The target was fatty acid-binding protein type 2 from Fasciola hepatica.

Target sequence: ADFVGSWKLEHSENMDGVWKALGVPSDMVDKARNEKPEFTFELEGNKMTIKMVSSLKTKTTTFTFGEEFKDETFDNRTVMSTVTKDSENKITQVQKGPEHTTHIVREVTGDKMVITITVGDVKAVNTLRKM

Starting nanobody, numbered sequentially along the chain: QVQLQESGGGLVQAGGSLRLSCTTSGFTISTGDMSWFRQAPGEEREFVGAIQGRDDSTDYADSVKGRFTISRDNAKNTFYLQMNSLKTEDTAVYYCARVFALLDWPDLIVWGQGTQVTVSS

Computed backbone of the complex, before any changes:
Amino acid sequence: ADFVGSWKLEHSENMDGVWKALGVPSDMVDKARNEKPEFTFELEGNKMTIKMVSSLKTKTTTFTFGEEFKDETFDNRTVMSTVTKDSENKITQVQKGPEHTTHIVREVTGDKMVITITVGDVKAVNTLRKM
Amino acid sequence: QVQLQESGGGLVQAGGSLRLSCTTSGFTISTGDMSWFRQAPGEEREFVGAIQGRDDSTDYADSVKGRFTISRDNAKNTFYLQMNSLKTEDTAVYYCARVFALLDWPDLIVWGQGTQVTVSS
Repeated sequence: ADFVGSWKLEHSENMDGVWKALGVPSDMVDKARNEKPEFTFELEGNKMTIKMVSSLKTKTTTFTFGEEFKDETFDNRTVMSTVTKDSENKITQVQKGPEHTTHIVREVTGDKMVITITVGDVKAVNTLRKM
Repeated sequence: QVQLQESGGGLVQAGGSLRLSCTTSGFTISTGDMSWFRQAPGEEREFVGAIQGRDDSTDYADSVKGRFTISRDNAKNTFYLQMNSLKTEDTAVYYCARVFALLDWPDLIVWGQGTQVTVSS
């Protein structure tokens, strides 16, 4: 549907604030800021696959809407997510880690996807463009 | 700057014990997570276990459960891996690592230099 395809980060607002709220030190925030990840969304029935590609890593996550799943981390920590399909163009992910709960709202309008990430009182907005 | 240094490796007979140390700087140890990995010759680096900084909860790979214990000493900025009932298949270079999960960005990993553990039969 509206999400299917490849998307490139166009600009990011206050993602460093979110990383700092998650406890990421300043030197690591500086390194992260240099990356421009791309995302590929696939949909098969009620099952979505999100593939993130960057110069350093590829990560693939597959989930069924409404069903809690373990989001894989490199260090095998338990991070549980549920993704809700709000509409054909809007999905909401609640990610529960050991220290933080993160809300990620993805909304597509035309060739733009706006991703709003919230940790506590801190909010970031990432804008992606369809490739 | 986040820095990690392992020590305590060596040669030990099967059935023996060894304690590894990981001295840290550049992040708050009392709230910081820490992970141990190992790499045998010709193998990929594999997860051994982790400790959560806020509540000291731990998780271990099935191959080491019941034999290995992770702990920390905040006064010394040091994490430990206590390895008991060692087996020859535990022979590897052991690394401590701090993993920074960045949501939609790739994870950033800070590795120590590693310490060799050799378990002889």

All structures and binding outcomes here were computed, and none was measured.

The first variant, Trp105Tyr, replaced a CDR3 tryptophan that lay among target Leu9, Met15, Trp19, Pro37 and Asn126 and hydrogen-bonded to the backbone of target Ala32 and Glu35. Versus the starting design, it was predicted to bind worse and was dropped. Tyrosine gained a hydrogen bond to target Ser12, which may not have made up for losing the backbone bonds and the Asn126 contact.

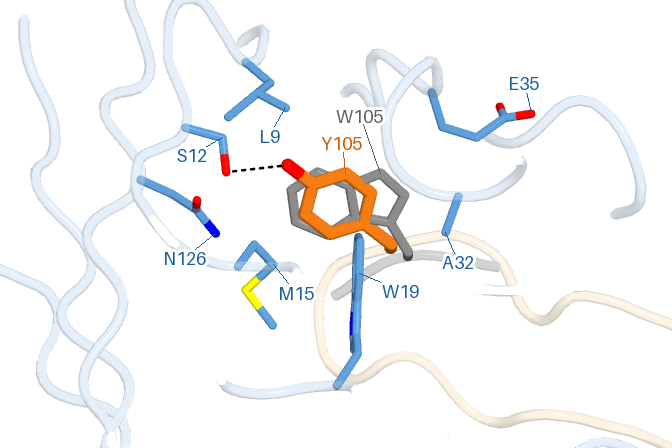
Trp105Tyr, with the old side chain gray, the new one orange, and target residues including Ser12, Trp19 and Glu35 blue. Only one of the repeated predictions is pictured each time, with dashes for its possible hydrogen bonds; the discussion ignores those that don't recur across predictions.

Arg54Lys changed a CDR2 arginine that formed a salt bridge with target Glu99. The substitution was neutral for predicted binding and was not kept. Lysine still touched Glu99 and hydrogen-bonded to the backbone of target Pro98, perhaps offsetting the lost bridge.

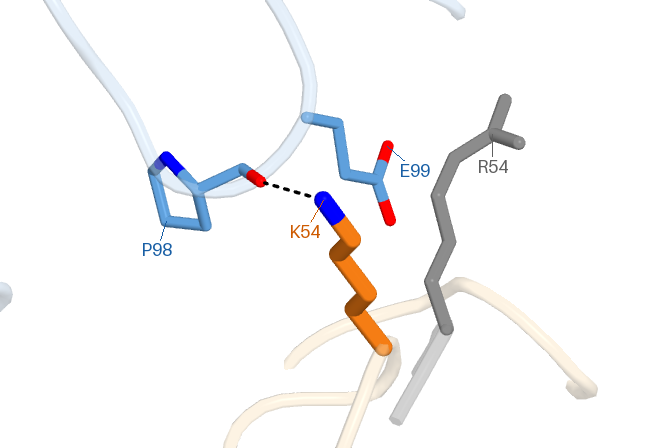
Arg54Lys beside target Pro98 and Glu99.

Leu103Gly removed a CDR3 side chain that contacted target Met15, Leu22, Thr102 and Ile117. With it, the binder was expected to bind more tightly, and this became the working design. Glycine only grazed target Gln95 and Ile104, but the pose shifted, adding hydrogen bonds from binder Ser35 to target Asp75 and from the binder's Val99 backbone to target Arg77. Losing the leucine may have let the nanobody settle more favorably.

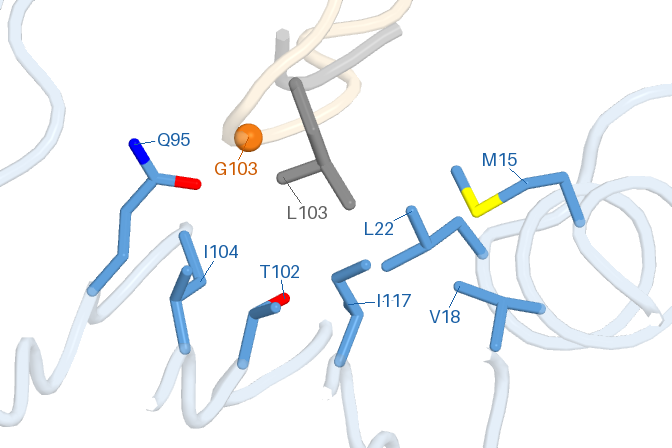
Leu103Gly among target Met15, Leu22, Thr102 and Ile117.

The next variant combined Gly32Ala and Asp33Val in CDR1 with Gly103Pro and Trp105Tyr in CDR3. Both glycines had only brushed the target, Asp33 had a salt bridge to target Arg77, and Trp105 lay against target Leu9, Trp19, Glu35 and Pro37. Versus the working design, the combination was predicted to bind better, and all four substitutions were carried forward.

Val33 gave up the salt bridge but contacted target Arg77, Pro98 and Glu99, with a backbone hydrogen bond to Glu99. Pro103 reached the largely nonpolar patch of target Leu22, Thr102, Ile104 and Ile117. Ala32 remained peripheral, and Tyr105 lost target Leu9. The new packing plausibly helped, though no single substitution could be credited.

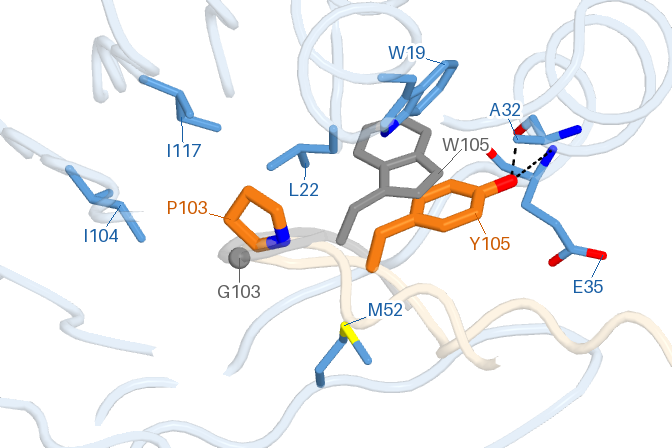
Trp105Tyr and Gly103Pro with target Trp19, Leu22, Ile104 and Ile117.

Ala101His enlarged a CDR3 residue that rested on target Arg77. It was neutral for modelled binding, so alanine stayed. Histidine touched target Thr73 and Val79 instead, apparently an even exchange.

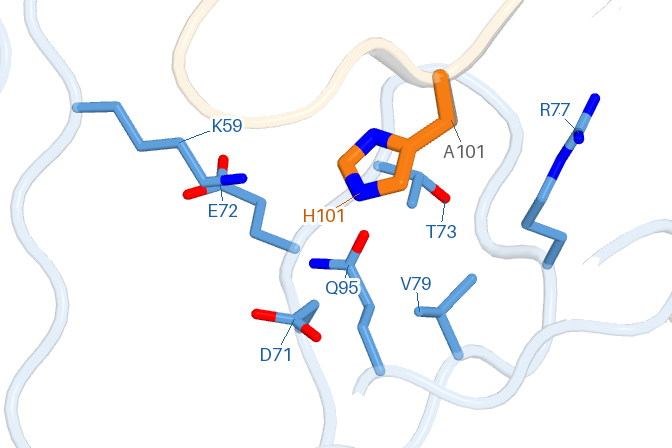
Ala101His near target Thr73, Arg77 and Val79.

Val33Pro, Phe100Tyr, Ala101Tyr and Tyr105Trp came together. Val33 and Ala101 had shared target Arg77, Phe100 had covered target Gly23 to Pro25, and Tyr105 had met target Trp19, Glu35 and Pro37. With these substitutions, the binder was expected to bind far less tightly, and none was kept. Pro33, which has no backbone NH to donate, lost target Pro98 and the hydrogen bond to target Glu99. That may have outweighed new bonds from Tyr101 to target Gln95 and from Trp105 to target Ala32, but the cause was not isolated.

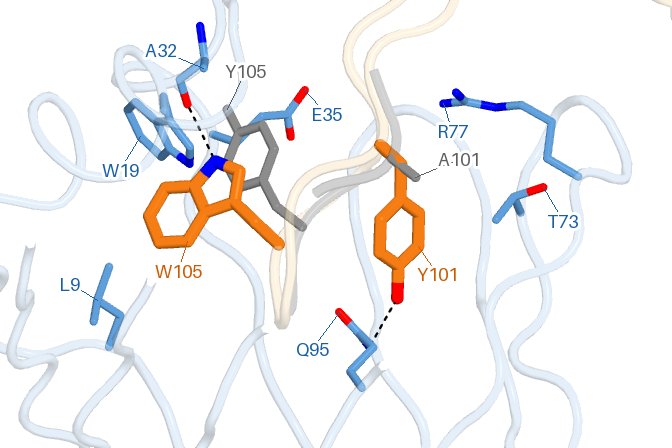
Tyr105Trp and Ala101Tyr with target Trp19, Ala32, Thr73 and Gln95.

Tyr105Ile took away the ring lying against target Trp19, Glu35 and Pro37. Compared with the working design, it was predicted to bind worse and was set aside. Isoleucine retained only Trp19, suggesting that a shorter, branched side chain could not span this surface.

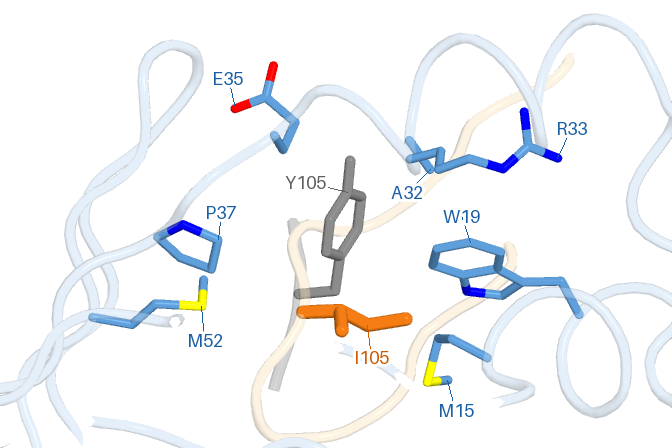
Tyr105Ile near target Trp19, Glu35 and Pro37.

Asp104Asn neutralized a CDR3 aspartate that touched target Phe39 and paired with target Arg106. The substitution was unfavorable for predicted binding, and aspartate stayed. Asparagine kept Phe39 and added target Ile117 but lost the salt bridge. Since the two side chains are similar in size, the charge probably mattered.

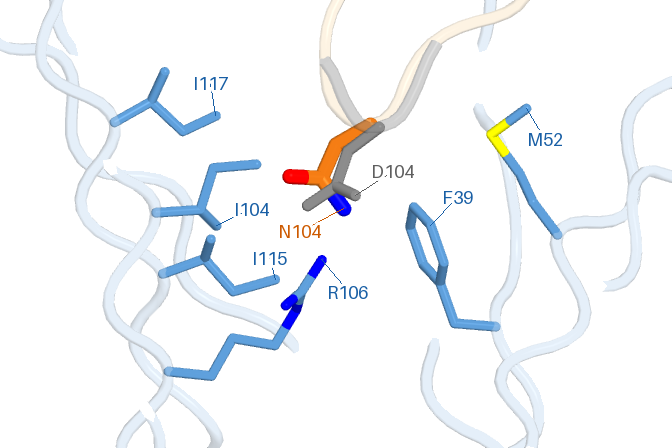
Asp104Asn with target Phe39, Arg106 and Ile117.

Another variant made four CDR3 substitutions: Val99Asn, Asp104Val, Tyr105His and Leu108Phe. On the target, Val99 had contacted Phe74, Asp75 and Arg77, while the other three had engaged Arg106, the Trp19 surface and Met28, respectively. This binder was expected to bind much less tightly and was discarded. It could not be placed reliably on the target, so contacts could not explain the result.

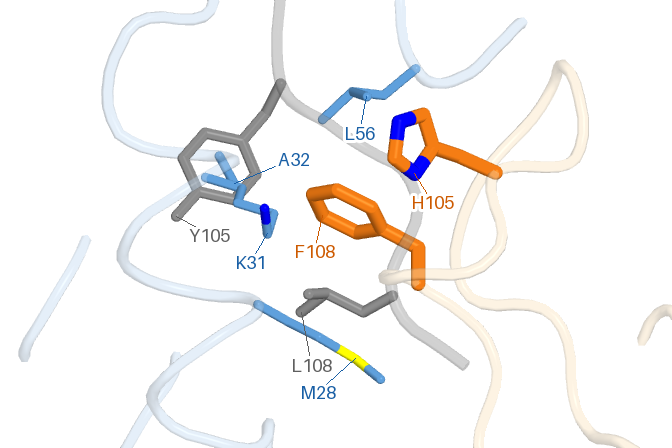
Tyr105His and Leu108Phe near target Met28, Lys31, Ala32 and Leu56, with the old binder laid onto the new pose.

Val99Ile, Phe100Tyr, Ala101His and Tyr105Trp enlarged CDR3 residues whose target partners included Phe74, Val24, Arg77 and Trp19, respectively. Versus the working design, the variant was predicted to bind about equally well and was not adopted. Ile99 and Tyr100 kept the old contacts, His101 added target Thr73 and Val79, and Trp105 added target Leu9 and a bond to the Ala32 backbone. These gains may have been cancelled elsewhere, as binder Asp107 left target Phe74 and binder Val110 left target Met28.

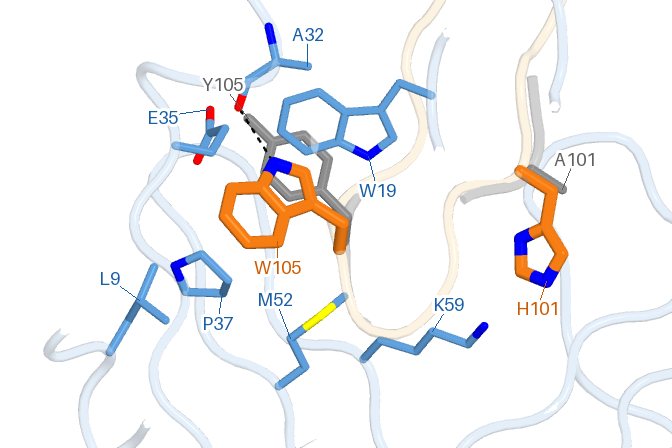
Tyr105Trp and Ala101His with target Leu9, Trp19, Ala32 and Lys59.

Val99Ile was then tried alone, where valine sat against target Phe74 and Asp75 and bonded through its backbone to target Arg77. It was unfavorable for computed binding, so valine remained. Isoleucine made the same contacts, but binder Ala101 lost target Arg77, binder Pro106 lost target Met52, and binder Asp107 lost its hydrogen bond to Phe74. The extra bulk may have nudged the loop, at a cost masked by the other substitutions in the preceding variant.

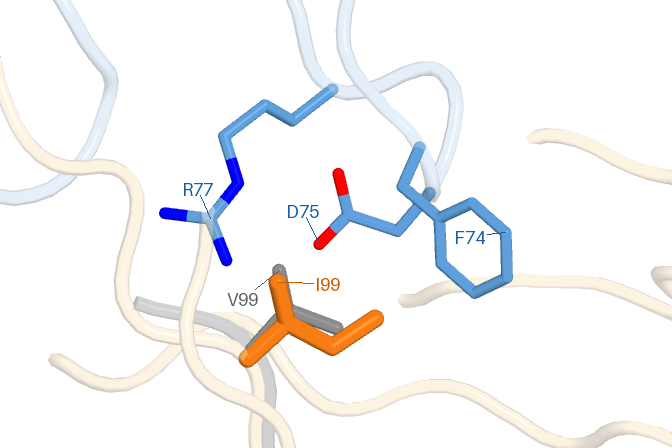
Val99Ile beside target Phe74, Asp75 and Arg77.

Met34Leu altered a CDR1 residue with no consistent target contact. With it, the binder was expected to bind slightly more tightly, and it joined the working design. Leucine made no consistent contact either, leaving the small gain unexplained.

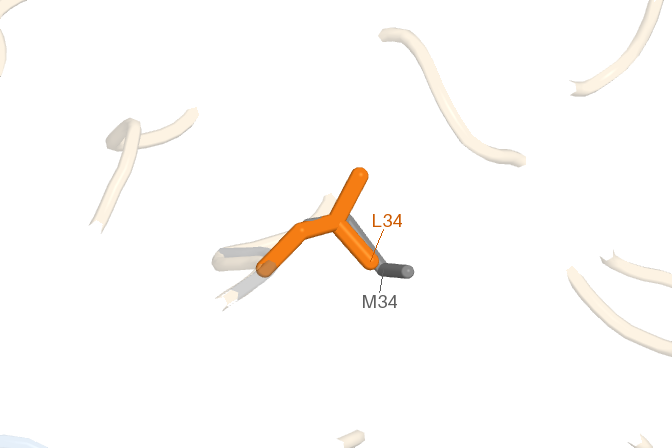
Met34Leu, with no target residue close enough to be drawn.

Val33Ala, Gln52Gly, Tyr105Trp and Ile109Val followed. Val33 had contacted target Arg77, Pro98 and Glu99, and Gln52 in CDR2 had touched Arg77 and bonded to the backbone of target Thr78. Tyr105 had lain by target Trp19, and Ile109 by target Phe74. Against the working design, this variant was predicted to bind far worse and was dropped. Trp105 and Val109 stayed engaged, whereas Ala33 and Gly52 scarcely reached the target. Weaker packing around Arg77 was a plausible cause, though the effects could not be separated.

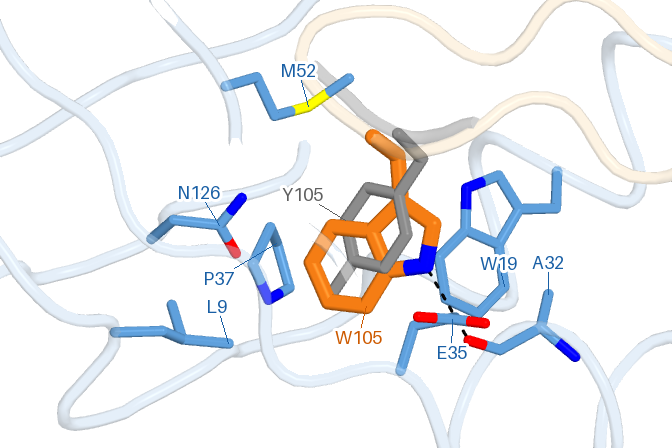
Tyr105Trp among target Leu9, Trp19, Ala32 and Pro37.

Gln52Thr shortened the side chain that reached target Arg77 and Thr78. It was unfavorable for predicted binding and was not kept. Threonine touched only target Pro98, and binder framework residues Phe37 and Phe47 lost target Asp75 and Asn76, respectively. Glutamine's length probably helped hold this target loop.

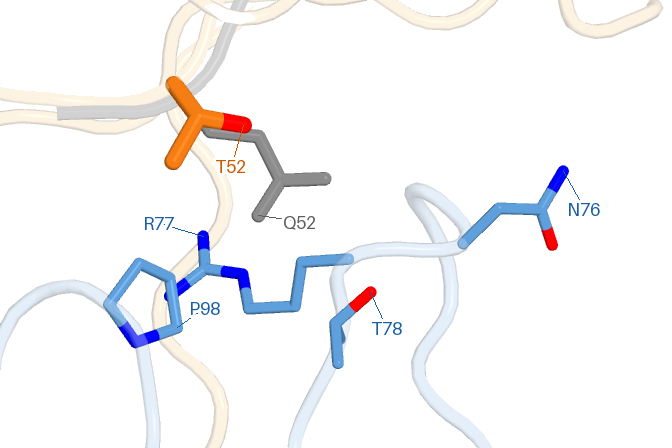
Gln52Thr near target Asn76, Arg77, Thr78 and Pro98.

Arg98Ser, Ala101Tyr, Asp104Trp and Leu108Trp were combined in CDR3. Arg98 had formed a salt bridge with target Glu99 while sitting near the like-charged target Arg77, which Ala101 touched. Asp104 had paired with target Arg106, and Leu108 had rested on target Met28. With this set, the binder was expected to bind far less tightly, and the working design stood. No dependable pose emerged, so blaming the removed charges or added bulk would be conjecture.

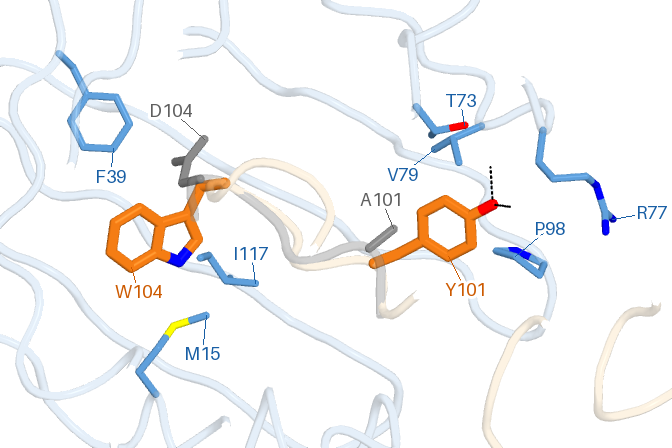
Asp104Trp and Ala101Tyr with target Phe39, Thr73, Arg77 and Ile117.

The best design overall carried Gly32Ala, Asp33Val, Met34Leu, Leu103Pro and Trp105Tyr. It was predicted to bind far better than the start, with a confidently modelled interface.

Final sequence: QVQLQESGGGLVQAGGSLRLSCTTSGFTISTAVLSWFRQAPGEEREFVGAIQGRDDSTDYADSVKGRFTISRDNAKNTFYLQMNSLKTEDTAVYYCARVFALPDYPDLIVWGQGTQVTVSS

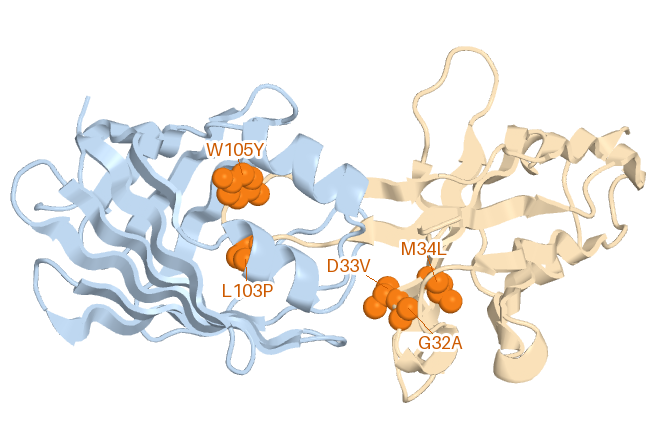
The final complex, with the target pale blue, the binder pale orange and the side chains that differ from the start as orange spheres.

The predictions favored an interface carried mainly by CDR3, with a negative charge at binder position 104 facing target Arg106 and a compact residue at 103, where glycine outdid leucine and proline featured in the best design. Position 105 favored an aromatic ring against target Trp19: tryptophan beat tyrosine in the starting design, and tyrosine later beat isoleucine. Valine suited position 99, covering target Phe74 alongside binder Phe37, Ile109 and Trp111. Outside CDR3, the best design held target Arg77 and its neighbors with valine at 33 and a long, polar glutamine at 52, while lysine at 54 made little difference when tried.

The predictions argued against neutralizing binder Asp104, removing the ring at 105, shortening Gln52 or enlarging Val99 alone. Proline or alanine at 33 and aromatic residues at 108 also warranted caution, although they appeared only within unfavorable combinations.